Side-chain replacements in a nanobody against a DUF6916 domain

The binder covers a patch of strands and neighboring loops on a DUF6916 domain-containing protein from a Burkholderiales bacterium. The patch combines nonpolar side chains, exposed backbone and some charged residues. All structures and outcomes here are computed, so effects on binding are plausible estimates and not measurements.

Target sequence: MELDHIRAEDFEAHLGKGLELRAATTALELELVALHRLPAHGMRAQPPFSLTLRGGRDVVLGQGMVVLAHPALGPLEVFLVPIGPDARGMRYEITFN

Starting nanobody, numbered sequentially along the chain: QVQLVESGGGLVQAGDSLTLSCAASGRTSSIYSMGWFRQHPGKEREFVASIRWSDGSTYYADSVKGRFTISRDDVKNMVYLQMNSLKPEDTAVYYCAAYVSPRDPDGILLPLYWGQGTQVTVSS

Folding the sequences together gives this model.
């Protein structure tokens, strides 16, 4: 899958729902909590966007490449960044830029 | 590993201000995020505020936004929580916490370390 062709709309149905992320031998289900459209820069086939995901406080993935198992699009290799805890656990960001 | 030591807790009156400090030692170059949680009697620890070490971004629980400010001194590896307009509901043990990058380069998890806690009591 060409990441440049993935749209924010491909994730809208998953807001408030779990998505599986895999790093090496670890798999976690993270809740998709926000979708943010970003300013276009003309270098990407579809408008850029970011996802905010949430997981637990105690088992936290570090920054790195992970595989997001998209129910419709299949496995997507994406860069995951933990961005800090909030009241409901650890938040993460994935940016399609 | 990282060691965290809180200070600055105490008894204050509603409306007062108080500053908590947390000193980090050990593998401080590997700190990813530091922050504060609090625990009311008989309840689970709840998030208060955090600061991301790479860029200084801050995050707050809704119950403290506008009243509490988290800041850092990355030379001294200190984190501060300025608590203004304190309410009796802010009474809790406050814990400093840190997420630290794994020592093992193959490690994929982000370890969490806790301080010993400092009591804040706000009388009405």

At the start, the binder's CDR3 lies along target residues 57 to 62, while CDR1, CDR2 and framework Phe47 cover target residues 82 to 87. Every replacement is in the binder. Each variant is made from and compared with the reference, the best design so far.

Ile108Met with Leu112Gln scores far below the starting design. In CDR3, Ile108 rests on target Ala23, Ala24 and Thr26, and Leu112 on target Arg57. The variant has no reliable pose, and the two effects cannot be separated.

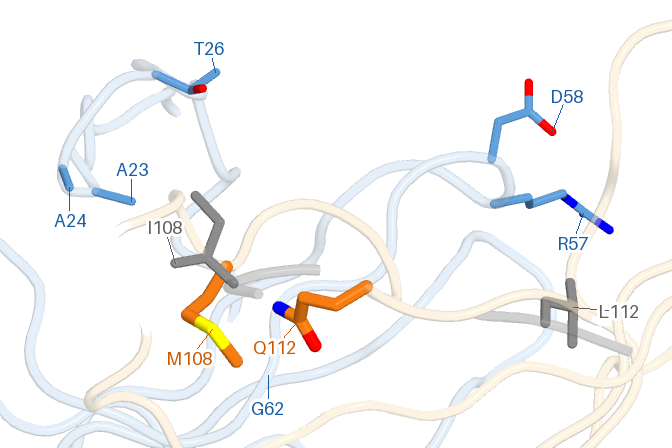
Ile108Met and Leu112Gln near target Ala23, Thr26 and Arg57, with old side chains gray, new ones orange and target residues blue. In every panel, a dashed line is a polar contact in that particular model; the text goes by what most predictions agree on, which may be fewer bonds.

Tyr59Met with Leu109Thr also ranks far worse. Tyr59 in CDR2 hydrogen-bonds to the backbone of target Ile83 and lies against Arg91, while Leu109 in CDR3 touches target Leu61. Methionine lacks the hydroxyl and threonine is shorter and more polar, but the uncertain pose leaves the cause open.

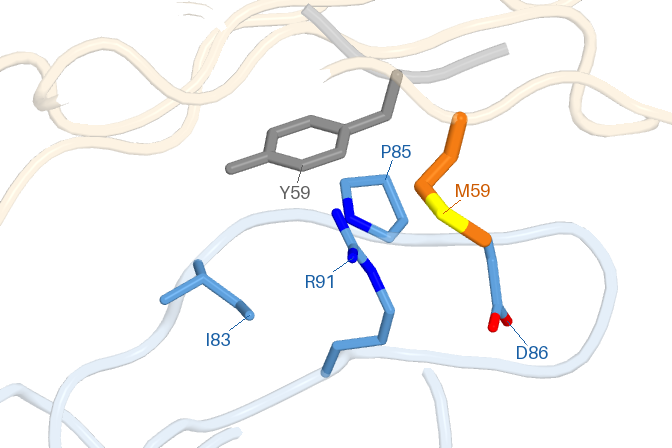
Tyr59Met with target Ile83, Pro85, Asp86 and Arg91.

For Leu109Val alone, predicted affinity is far lower. Again no dependable pose emerges. Valine is still nonpolar, so leucine's reach toward target Leu61, or its lack of branching next to the backbone, probably matters.

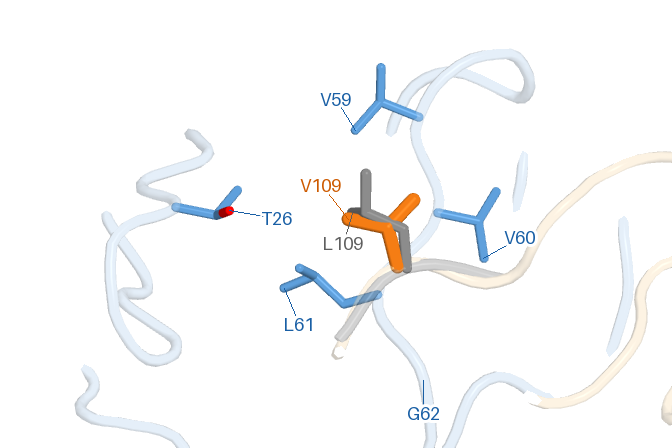
Leu109Val with target Thr26, Val59 and Leu61.

With Ile108Ala and Leu110Met, the modelled interface improves greatly. Ala108 gives up the packing on target Ala23, Ala24 and Thr26 but retains the backbone hydrogen bond to Gly62. Met110, like leucine, pairs with the backbone of target Val60 and covers Val60, Gly62 and Pro82. Binder Leu109 now also reaches target Thr26 and Val59. The loop may seat more closely, although neither replacement can be credited alone. Both carry forward into the new reference.

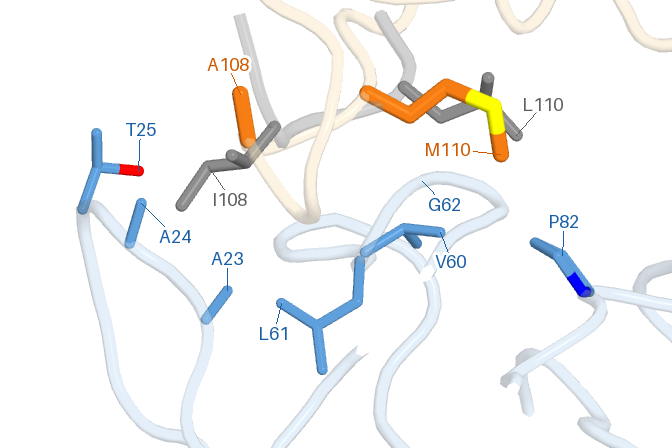
Leu110Met and Ile108Ala with target Ala23, Val60, Gly62 and Pro82.

Gly107Tyr scores below this reference. The CDR3 glycine only grazes the target around Ala23, Gly62 and Met65, and tyrosine finds no lasting contact, though binder Ala108 gains one with target Ala23. The loop may depend on glycine's small size or backbone freedom.

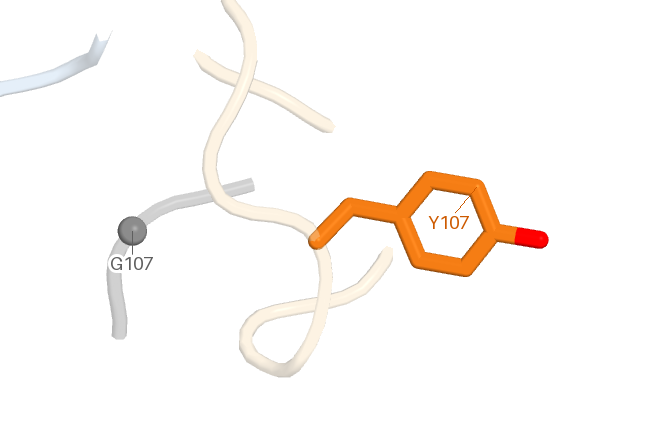
Gly107Tyr, with the old binder laid onto the new pose and no target residue close enough to draw.

Ala108Leu with Leu109Arg ranks far worse. Leu108 reaches target Ala23, but Arg109 loses Thr26 and Leu61 and keeps only Val59. The pose shifts, parting binder Phe47 and Ser50 from target Pro85, and binder Trp114 from target Arg57. A charge on this largely nonpolar patch is a plausible cause, though Leu108 may contribute.

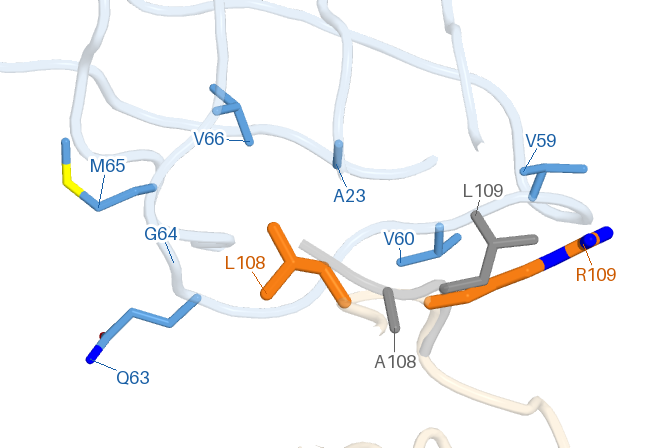
Ala108Leu and Leu109Arg with target Ala23, Val59, Val60 and Met65.

Gly107Trp gives a far lower predicted affinity. The complex cannot be placed with confidence, which, together with the tyrosine result, suggests that the loop tolerates large rings poorly here.

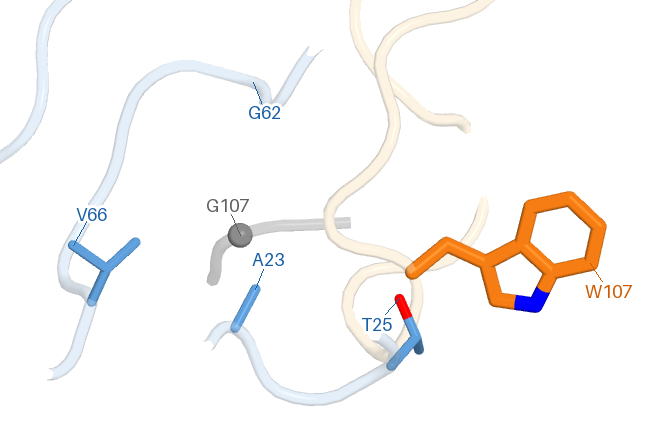
Gly107Trp laid onto the earlier design's pose, with target Ala23, Thr25, Gly62 and Val66.

The modelled interface deteriorates sharply with Leu112Arg. In the reference, Leu112 lightly touches target Arg57 and Asp58, and the variant has no settled pose. Arginine could in principle pair with Asp58, but repulsion from Arg57 may outweigh that.

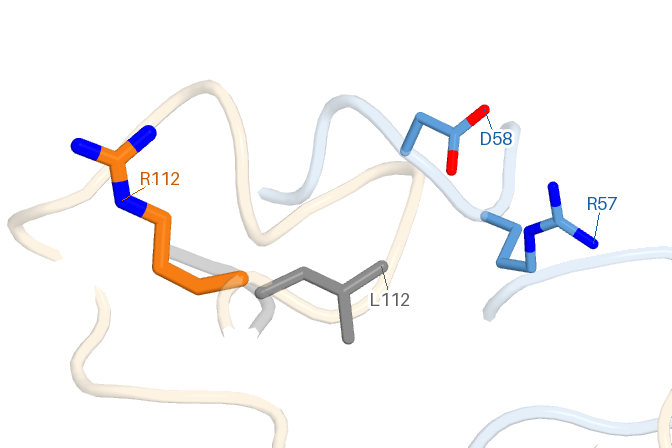
Leu112Arg laid onto the earlier design's pose, with target Arg57 and Asp58.

Arg52Leu with Gly107Pro ranks worse. Position 52 in CDR2 remains in marginal contact near target Ile83. Pro107 packs against target Gly64 and Met65, and binder Tyr59 gains a hydrogen bond to target Arg91. However, binder Leu109 loses target Thr26 and Leu61, and binder Arg45 loses a backbone hydrogen bond to target Arg57. These losses may outweigh the gains.

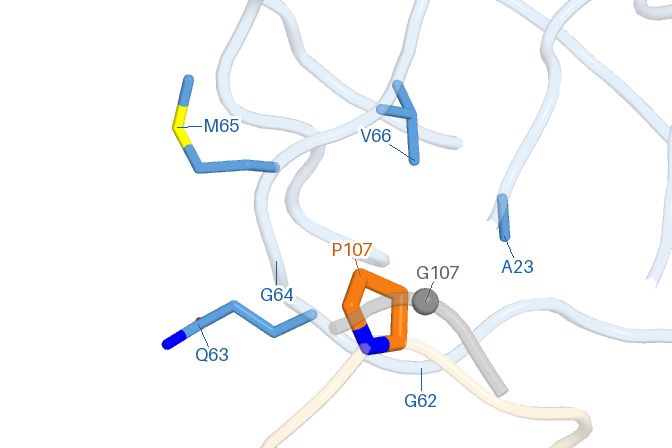
Gly107Pro with target Gly62, Gly64 and Met65.

Arg52Phe alone scores far below the reference. Arg52 only skims target Val81, Pro82 and Ile83, yet the variant yields no trustworthy pose. Such faint contacts do not explain so large a drop.

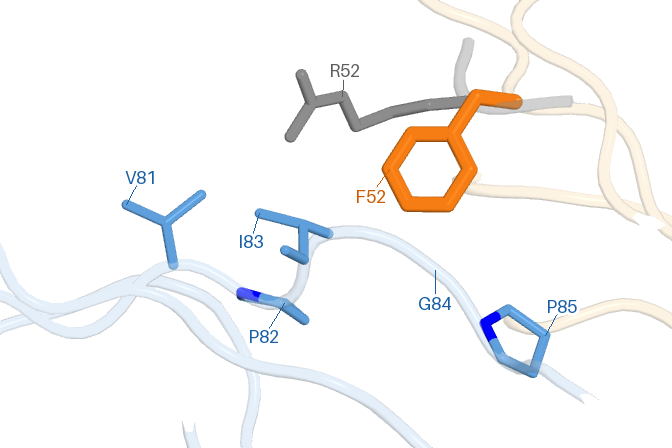
Arg52Phe with target Val81, Pro82 and Ile83.

With Tyr99Trp and Asp106Phe, both in CDR3, predicted affinity is far lower. Trp99 retains the hydrogen bond to the backbone of target Arg57 and the packing on Val60 and Pro85, but loses Met90. Phe106, like the aspartate, hardly meets the target. Binder Tyr32 and Tyr59 gain contacts along target Gly84 to Asp86, while binder Phe47 and Ser50 leave Pro85 and Arg45 loses its bond to target Arg57. The larger ring at 99 may disturb the fit, but its effect is not isolated.

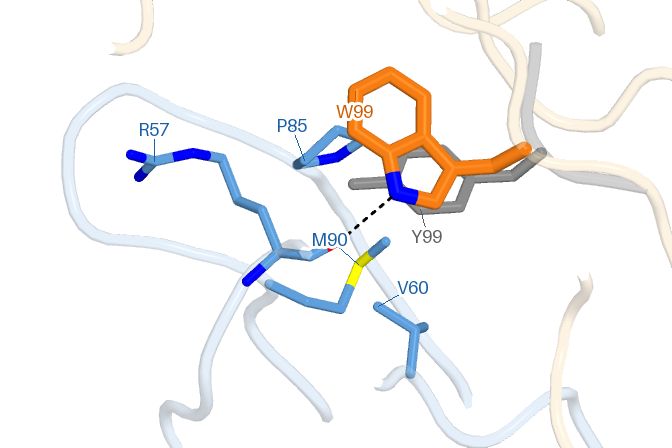
Tyr99Trp with target Arg57, Val60, Pro85 and Met90.

Tyr99Leu with Leu112Tyr ranks far worse. Leucine cannot supply Tyr99's side-chain hydrogen bond to the target Arg57 backbone, and Tyr112 adds bulk near Arg57 and Asp58. No reliable pose is available to distinguish these explanations.

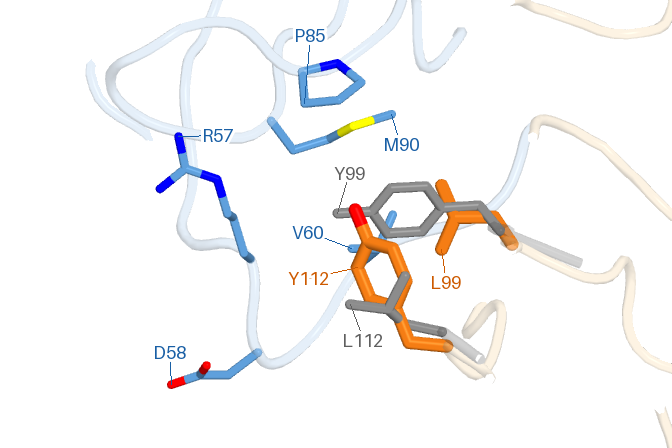
Tyr99Leu and Leu112Tyr with target Arg57, Asp58, Val60 and Met90.

Pro111Val scores above the reference. Neither residue at this CDR3 position makes steady contact with the target, so the benefit is presumably indirect, perhaps from releasing proline's constraint on the backbone. Binder Ser33 gains a hydrogen bond to the backbone of target Gly84 and binder Ala108 meets target Ala23, while binder Tyr59 loses its bond to target Ile83. Val111 joins the reference.

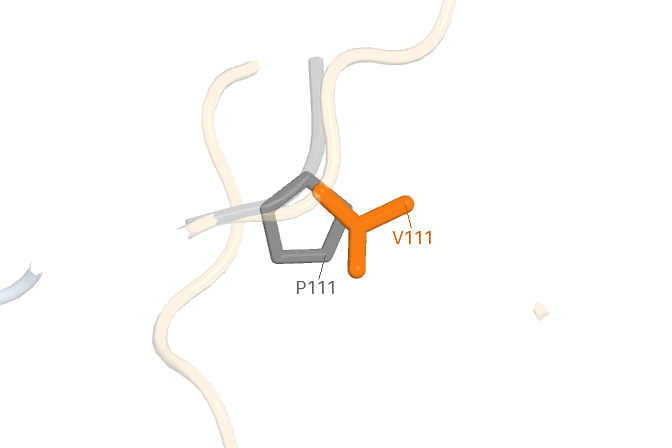
Pro111Val, with no target residue close enough to draw.

Under Tyr59Arg and Gly107Ile, the modelled interface deteriorates markedly. Tyr59 now lies on target Ile83 and Gly84. Arg59 keeps Gly84 and bonds to the Pro85 backbone, but brings its positive charge close to target Arg91. Ile107 merely brushes target Ala24. Binder Tyr32 loses target Gln63, and binder Ser33 its bond to target Gly84. Charge repulsion and the loss of glycine could both contribute.

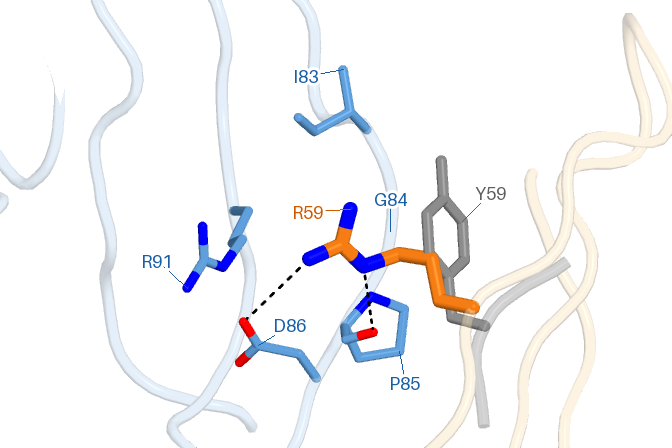
Tyr59Arg with target Ile83, Gly84, Pro85 and Arg91.

Predicted affinity is lower with Arg52Met. In this reference, Arg52 hydrogen-bonds to the backbone of target Pro82, whereas methionine simply rests on Ile83. Binder Tyr59 regains its bond to target Ile83, but Ser33 loses its bond to target Gly84. Taken with the leucine and phenylalanine variants, this suggests that a polar side chain suits this exposed backbone.

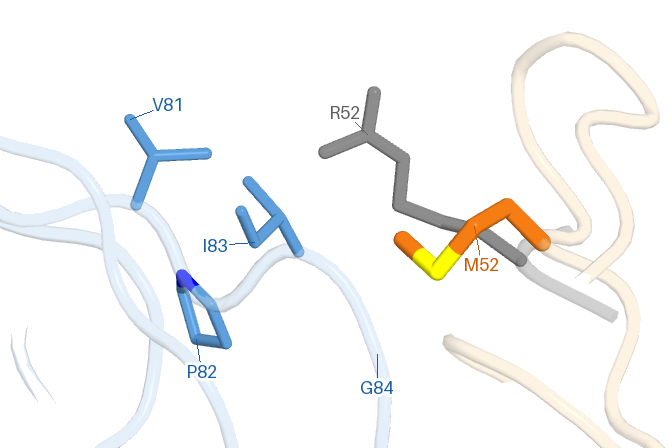
Arg52Met with target Val81, Pro82 and Ile83.

Ser33Leu, in CDR1, ranks better. It trades serine's hydrogen bond to the target Gly84 backbone for packing on Pro85. Binder Phe37 also reaches Pro85, and binder Tyr59 meets target Asp86. Binder Ser50 and Arg52 lose their hydrogen bonds to the target backbone, and Phe47 leaves target Ala87. Burying the nonpolar proline ring appears to be worth more than these losses. Leu33 is retained in the reference.

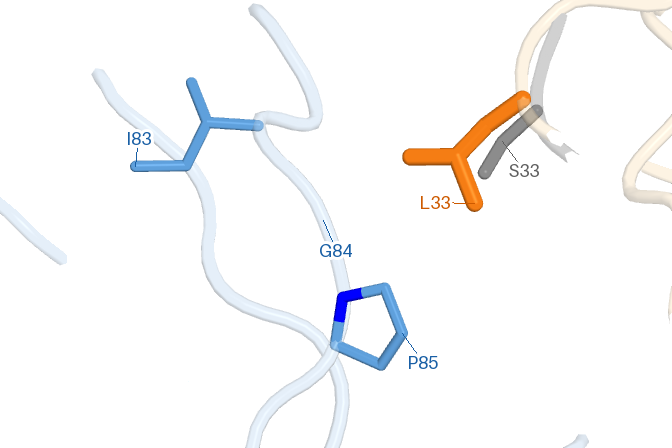
Ser33Leu with target Ile83, Gly84 and Pro85.

Tyr32Thr scores below that design. Tyr32 in CDR1 packs on target Gln63 and Pro82, and hydrogen-bonds to Gln63 and the Pro82 backbone. Threonine, probably too short, holds none of these contacts. Binder Leu33 moves off target Pro85 onto Pro82, Gly84 and Met90, and binder Ala108 loses target Ala23.

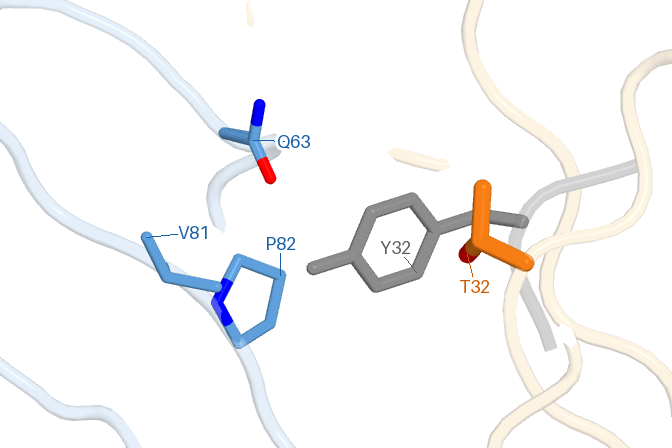
Tyr32Thr with target Gln63, Val81 and Pro82.

The best design overall carries Ser33Leu, Ile108Ala, Leu110Met and Pro111Val. It ranks far better than the start, and its interface is predicted with confidence.

Final sequence: QVQLVESGGGLVQAGDSLTLSCAASGRTSSIYLMGWFRQHPGKEREFVASIRWSDGSTYYADSVKGRFTISRDDVKNMVYLQMNSLKPEDTAVYYCAAYVSPRDPDGALMVLYWGQGTQVTVSS

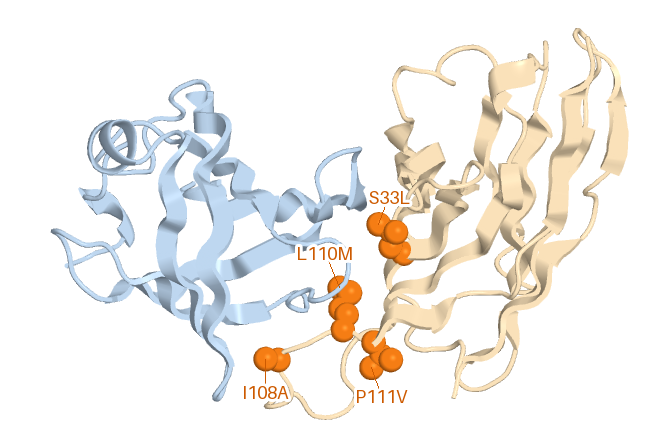
The final complex, with the target pale blue, the binder pale orange and side chains that differ from the start as orange spheres.

The predictions favor a CDR3 that pairs its backbone with target Val60 and Gly62 through binder positions 110 and 108. Alanine at 108 and methionine at 110 are favored as a pair, with leucine at 109 covering target Thr26, Val59 and Leu61, and valine in place of proline at 111. Target Pro85 is best enclosed by nonpolar side chains, here binder Leu33, Phe37 and Phe47. Tyrosines at binder positions 32 and 99 combine packing with hydrogen bonds, the former at target Gln63 and Pro82, the latter at Arg57, Val60 and Met90. Binder Tyr59 lies on target Asp86 and Arg91. The evidence for Tyr59 and Tyr99 comes only from paired replacements.

The predictions also favor keeping binder Gly107, Arg52 and Leu112. The changes to avoid are large rings at 107, nonpolar replacements at 52, shorter or charged side chains at 109, a short side chain at 32, and added positive charge beside target Arg57 or, less certainly, Arg91.